# Substitutions in a nanobody against a DUF3253 protein

The target is a DUF3253 domain-containing protein from Alphaproteobacteria.

Target sequence: MADGSKTECRTPTPGRDGATRIPTWKFDALRAAILDAVGAAGGTGLPFADLPAEVATRLDDTLRAKLGSVSWHTTTVKLELEVRGELARLPGSGPQRLVLA

Starting nanobody: EVQLVESGGGLVQPGGSLRLSCAASGRTDSINYMAWYRQAPGKGRELVAGISRFGRARYADSVKGRFTISRDNAKNTLYLQMNSLRPEDTAVYYCAASDRALSTDRAVLPEEYRYWGQGTLVTVSS

Predicted structure:
Amino acid sequence: MADGSKTECRTPTPGRDGATRIPTWKFDALRAAILDAVGAAGGTGLPFADLPAEVATRLDDTLRAKLGSVSWHTTTVKLELEVRGELARLPGSGPQRLVLA
Amino acid sequence: EVQLVESGGGLVQPGGSLRLSCAASGRTDSINYMAWYRQAPGKGRELVAGISRFGRARYADSVKGRFTISRDNAKNTLYLQMNSLRPEDTAVYYCAASDRALSTDRAVLPEEYRYWGQGTLVTVSS
Repeated sequence: MADGSKTECRTPTPGRDGATRIPTWKFDALRAAILDAVGAAGGTGLPFADLPAEVATRLDDTLRAKLGSVSWHTTTVKLELEVRGELARLPGSGPQRLVLA
Repeated sequence: EVQLVESGGGLVQPGGSLRLSCAASGRTDSINYMAWYRQAPGKGRELVAGISRFGRARYADSVKGRFTISRDNAKNTLYLQMNSLRPEDTAVYYCAASDRALSTDRAVLPEEYRYWGQGTLVTVSS
């Protein structure tokens, strides 16, 4: 049982490398919380600035204690979800807003 | 594979209450969103209420304030408490589940739900 397994988290930025790897249990928990938080906003989208706070409300106390930085992990996982096509940014010139893809 | 079985339907007078239950069995750890739909005679299925695995609930405008959706993830059971029932609530009520997280916009689309129960009849009549 490889609870030591890690998941690669890429960025959508062109010309990249430097993928970050985090424990898979962190990735799975953050992915579930991010997708629910973004889904709650529906088609109008969730402002990216609000995402860490919304994710925090979805993490139980045990997970929150083990996670470390909610904001850092949220951003790290959110970027991989964009690469995977699970999240999308709404078009526009204002602050970034997220929807389920 | 997931099976859904509804119970709790019946005949009730206007103003009355019923509580519907939906027992989920099988690979229930894959369920991310659950909902109650209803279908009145001659009409299409419509979303009544939905709830995420995190407890985020939504309701159709016609039932908001009268119905409460809840789920018990440990028992794999979805509930719908229906209060202040009206004749227009008469319908077959269906439990539905999706493997995917659903946004508010997608929760109203029956094609987003992979699993469906057989339905339980609710009749509201004098």

The site on the target combines a helical surface (A32, A33, L35, D36, G39, A40 and R58) with strand residue L100 and loop residues G42, G43 and A101. All structures and binding effects here are computed by a structure prediction model, and none is measured at the bench.

Numbering is sequential along each chain, not by an antibody scheme, and residues belong to the nanobody unless marked as the target's. Each step modifies the incumbent, the best design so far.

## Step 1

Q: What does R53→L do in CDR2?

A: It is expected to enhance affinity, and the variant becomes the incumbent. Neither the charged arginine nor the nonpolar leucine touches the target consistently, so contacts do not explain the gain.

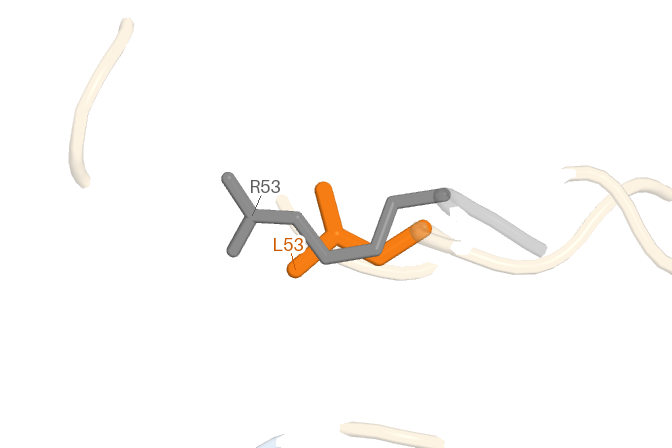
R53→L, with the old side chain gray and the new one orange; target residues, blue in close-ups, are too distant to appear here. Only one of the repeated predictions is pictured each time, with dashes for its possible hydrogen bonds; the text goes by what most predictions agree on, which may be fewer bonds.

## Step 2

Q: How do F54→Q, S103→Y and R106→M fare together?

A: They are predicted to be severely damaging. In the incumbent, F54 rests against target A32, A33, D36 and R58. In CDR3, S103 lies against target G39, and R106 hydrogen-bonds to the backbone of target L100 and A101. The variant cannot be placed reliably, and no single substitution can be blamed.

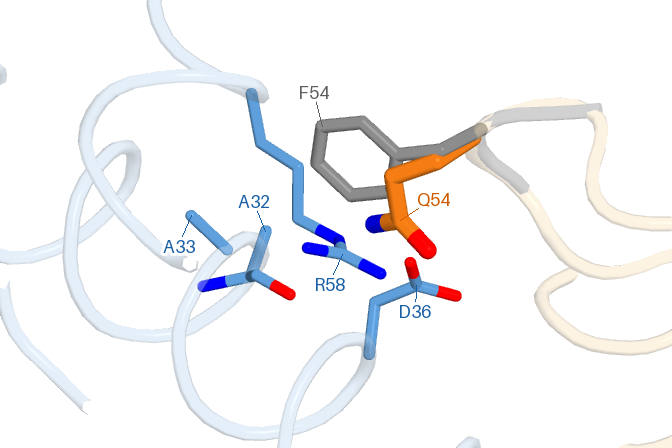
F54→Q, overlaid on the incumbent's pose, with target A32, A33, D36 and R58.

## Step 3

Q: What about F54→R alone?

A: The nanobody is far less likely to bind, by the model, which finds no convincing arrangement. Arginine could in principle pair with target D36, but it also brings positive charge toward target R58. The alanine-lined patch probably suits a nonpolar ring better.

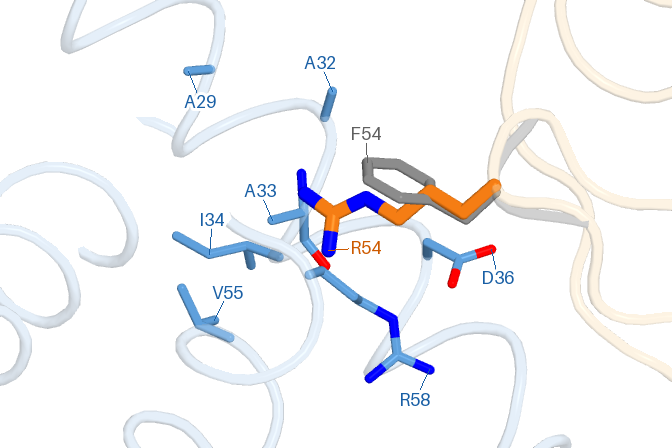
F54→R, overlaid on the incumbent's pose, with target residues including A32, A33, D36 and R58.

## Step 4

Q: What follows from R56→G with D99→S?

A: The pair is predicted to destabilize the complex greatly, leaving its geometry uncertain. R56, in CDR2, forms a salt bridge with target D36 and leans on target A40, despite the like charge of target R58 nearby. Glycine has no side chain for either job. Since D99 has no lasting contact, losing R56 is the likelier cause, though it is not isolated.

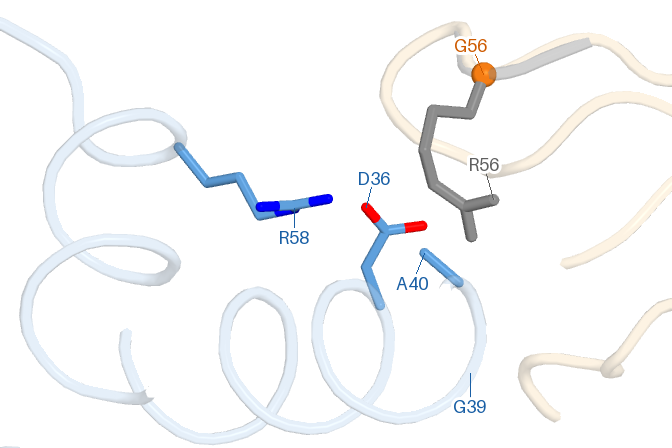
R56→G, overlaid on the incumbent's pose, with target D36, G39, A40 and R58.

## Step 5

Q: Suppose F54→E, R56→Y and T104→K arrive together?

A: Affinity is expected to fall sharply, and no dependable complex emerges. Glutamate would put negative charge beside target D36 just as tyrosine removes the salt bridge, a plausible double penalty. T104, in CDR3, bonds backbone to backbone with target G39, which lysine could in principle also do.

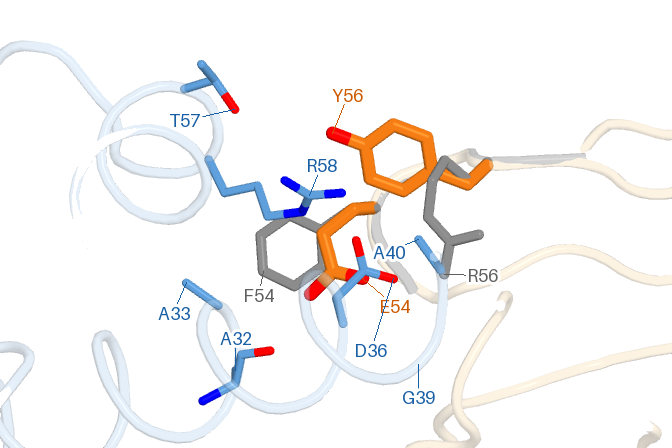
F54→E and R56→Y, overlaid on the incumbent's pose, with target residues including A32, D36, A40 and R58.

## Step 6

Q: How does CDR3 respond to A101→I and L102→R?

A: The model rates binding much less likely and cannot settle on a placement. In the incumbent, the small A101 sits against target L35, while L102 grazes target G39 and L100. Added bulk or charge may fit poorly beside these leucines.

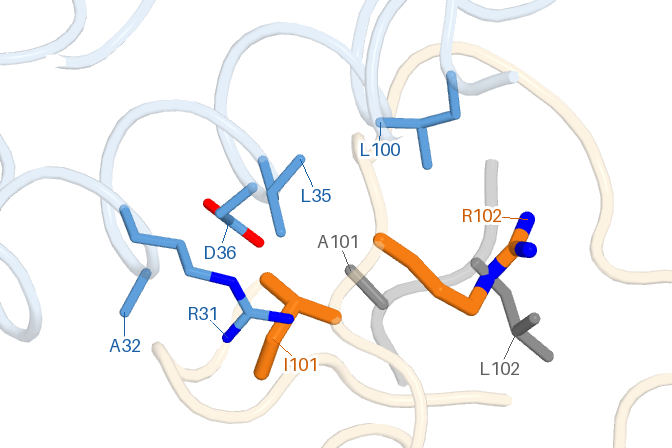
A101→I and L102→R, overlaid on the incumbent's pose, with target R31, A32, L35, D36 and L100.

## Step 7

Q: What is the effect of F54→Y, D105→N and R106→N?

A: A large loss of affinity is predicted, with no trustworthy binding mode. Tyrosine keeps the ring but adds a hydroxyl near the target's alanines, and asparagine may be too short to reach the target backbone as R106 does. D105 only brushes target G42 and G43. The three effects cannot be separated.

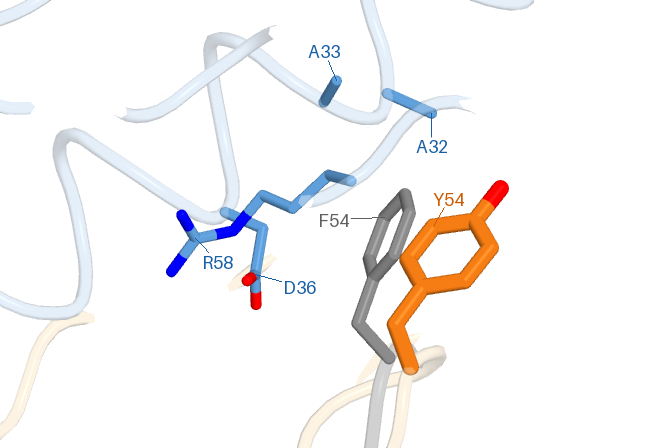
F54→Y, overlaid on the incumbent's pose, with target A32, A33, D36 and R58.

## Step 8

Q: And T104→D with R106→Y?

A: These are predicted to be highly damaging, and the new contacts are uncertain. Both original residues hydrogen-bond to the target's backbone, at its G39, L100 and A101. Tyrosine may fail to replace arginine's flexible donors, or aspartate may bring an unwelcome charge.

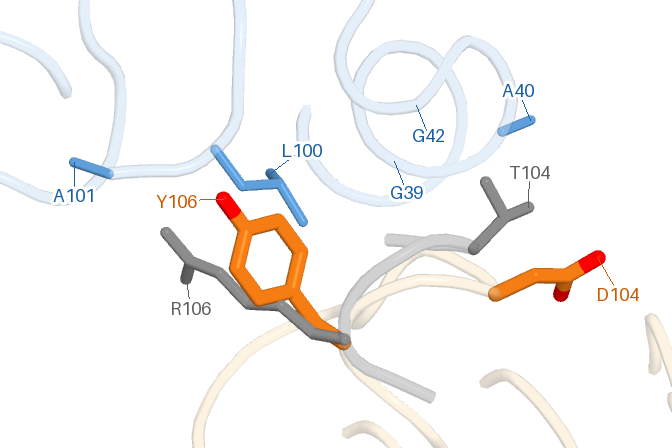
R106→Y and T104→D, with target G39, A40, G42, L100 and A101.

## Step 9

Q: Where do F54→M, R56→G and D105→E lead?

A: They are expected to reduce affinity greatly, and the model yields no credible fit. Methionine is nonpolar but lacks a flat ring, while glycine gives up the salt bridge to target D36. Either could matter, as could the longer acid at 105.

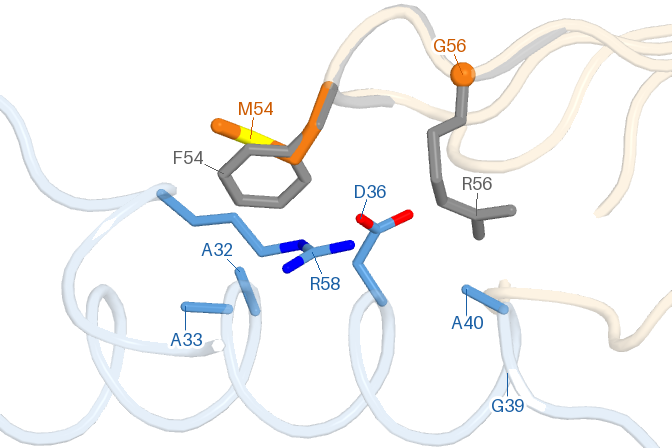
F54→M and R56→G, overlaid on the incumbent's pose, with target residues including A32, D36, A40 and R58.

## Step 10

Q: What happens with F54→V and T104→W?

A: Strong destabilization is predicted, with the nanobody's position unresolved. Valine probably cannot span the four target residues that F54 covers, and tryptophan may crowd the close approach to target G39.

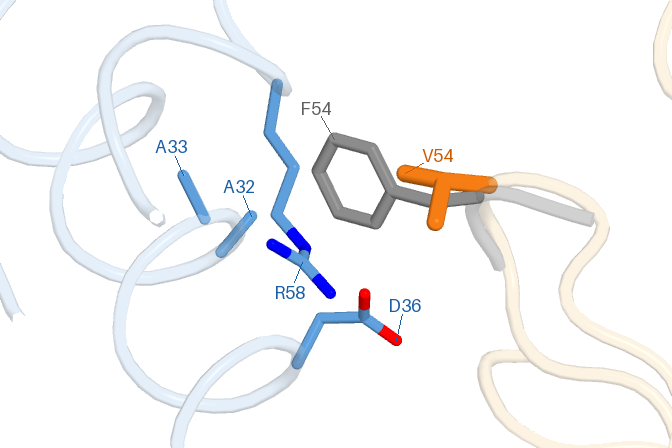
F54→V, overlaid on the incumbent's pose, with target A32, A33, D36 and R58.

## Step 11

Q: What does A101→L do by itself?

A: It makes binding far less likely, by the model, and leaves no reliable pose. Leucine against target L35 sounds chemically reasonable, but the space apparently fits little more than alanine's methyl group. That inference also fits the isoleucine of step 6.

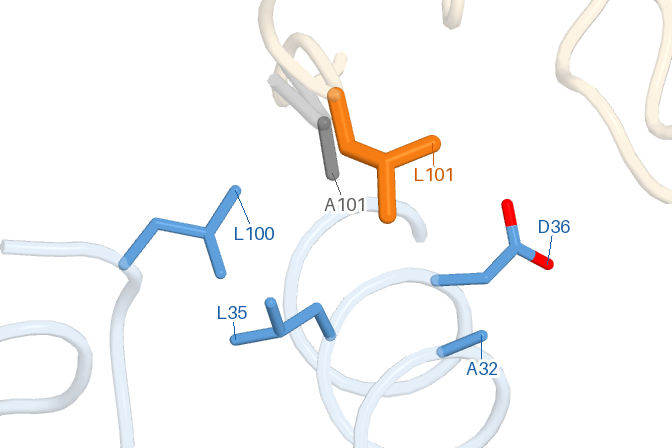
A101→L, with target A32, L35, D36 and L100.

## Step 12

Q: How about R56→T, R100→Y and S103→T?

A: The combination is predicted to be very damaging, and its interface cannot be defined. Threonine cannot replace the salt bridge to target D36, and an extra methyl at 103 may crowd target G39. R100 has no persistent contact to lose.

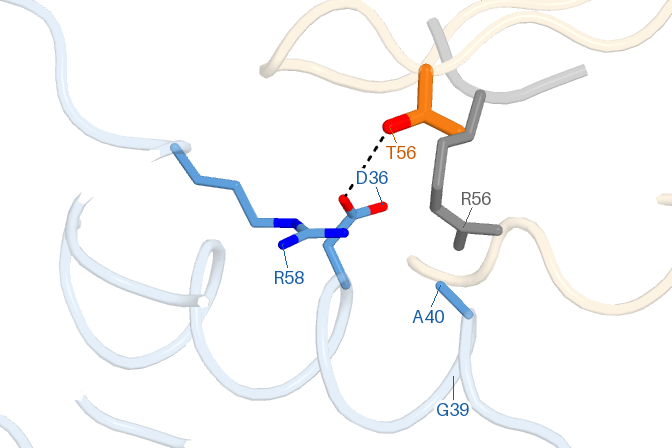
R56→T, with target D36, G39, A40 and R58.

## Step 13

Q: What comes of L53→V and R58→K in the nanobody's CDR2?

A: Together they are predicted to stabilize the complex, and both enter the incumbent. Neither position holds a steady target contact before or after. Elsewhere, D105 settles against target G42 while A101 loses contact with target L35, so any benefit seems indirect.

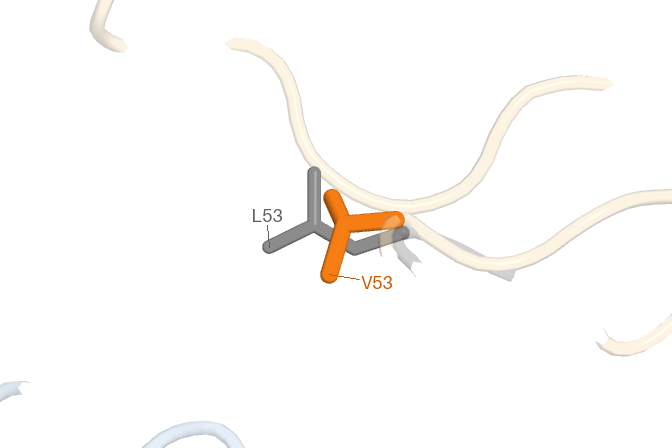
L53→V, with no target residue near enough to draw.

## Step 14

Q: What results from V53→L, A57→T and T104→V?

A: The set is predicted to be advantageous and is carried forward. V104 keeps the backbone hydrogen bond to target G39 and adds packing against target A40, while A101 regains target L35. Exchanging a hydroxyl for a methyl plausibly suits the target's alanine. Positions 53 and 57 make no steady contact but may share the credit.

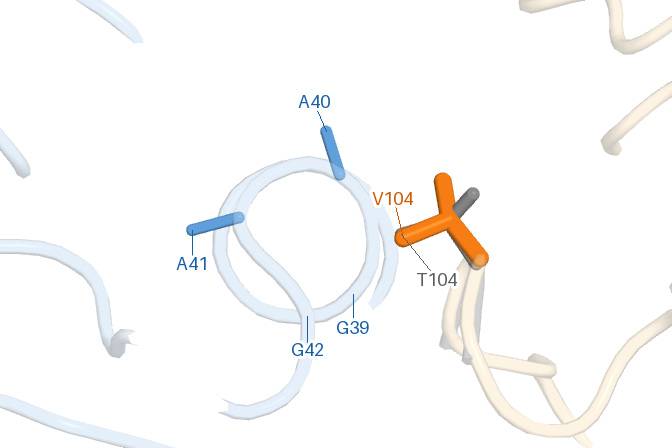
T104→V, with target G39, A40, A41 and G42.

## Step 15

Q: How does L102→F compare?

A: It is expected to reduce affinity sharply. Leucine skims target L100, and phenylalanine makes only glancing contact with target G39 and L100. Meanwhile, S103 loses its packing against target G39, and R106 its hydrogen bond to target A101. The ring seems to displace its neighbors for little return.

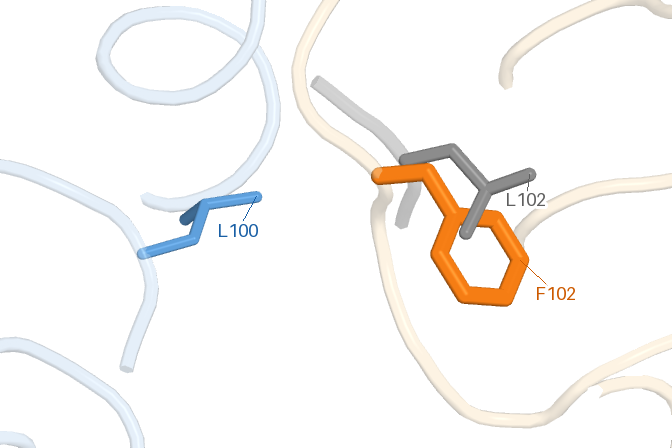
L102→F, with target L100.

## Step 16

Q: What do S52→R and R56→K do as a pair?

A: They are predicted to be tolerated, with no clear change, so the incumbent stays. S52 hydrogen-bonds to target D36, whereas R52 forms a salt bridge there and lies across target D36, G39 and A40. K56 loses the original bridge and merely brushes target A40, and S103, V104 and R106 each lose a contact. The new arginine may offset these losses.

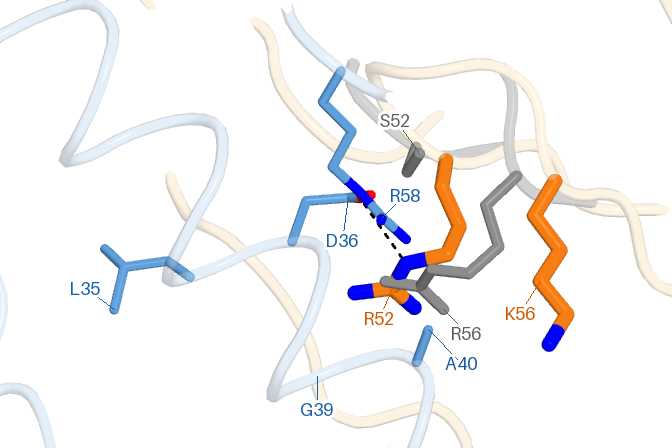
S52→R and R56→K, with target L35, D36, G39, A40 and R58.

## The resulting design

The best design is that of step 14, which differs from the start by R53→L, A57→T, R58→K and T104→V. It is far more likely to bind, by the model, and its interface is predicted with confidence.

Final sequence: EVQLVESGGGLVQPGGSLRLSCAASGRTDSINYMAWYRQAPGKGRELVAGISLFGRTKYADSVKGRFTISRDNAKNTLYLQMNSLRPEDTAVYYCAASDRALSVDRAVLPEEYRYWGQGTLVTVSS

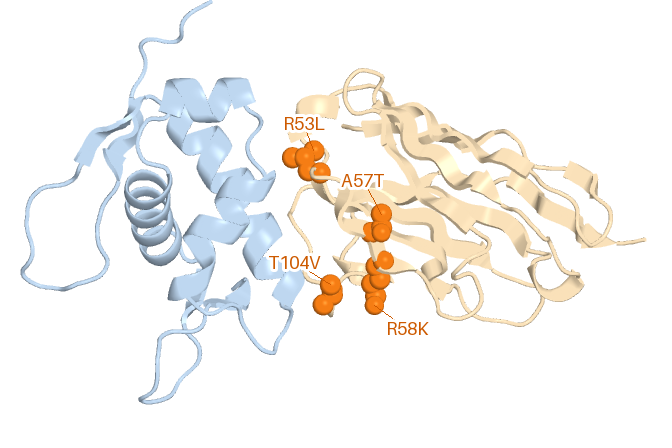
The whole final complex, with the target pale blue, the nanobody pale orange and the side chains that differ from the start as orange spheres.

## What this target wants

In CDR2, the predictions favor phenylalanine at 54 over the target's A32 and A33, and a positive partner for target D36. R56 supplies that charge, supported by a hydrogen bond from S52, although R52 with K56 fares about as well. At 53, away from direct contact, leucine is preferred to arginine.

In CDR3, they favor small residues against the helix: alanine at 101 on target L35 and serine at 103 on target G39. V104 bonds through its backbone to target G39 and touches target A40, while D105 and R106 hydrogen-bond to the backbone of target G43 and A101, respectively. The preferences at 103 to 106 rest on combined substitutions and are less certain.

The clearest things to avoid, by the model, are arginine at 54, leucine at 101 and phenylalanine at 102. Every combination that removes R56 without offering target D36 another nearby positive charge is also strongly disfavored.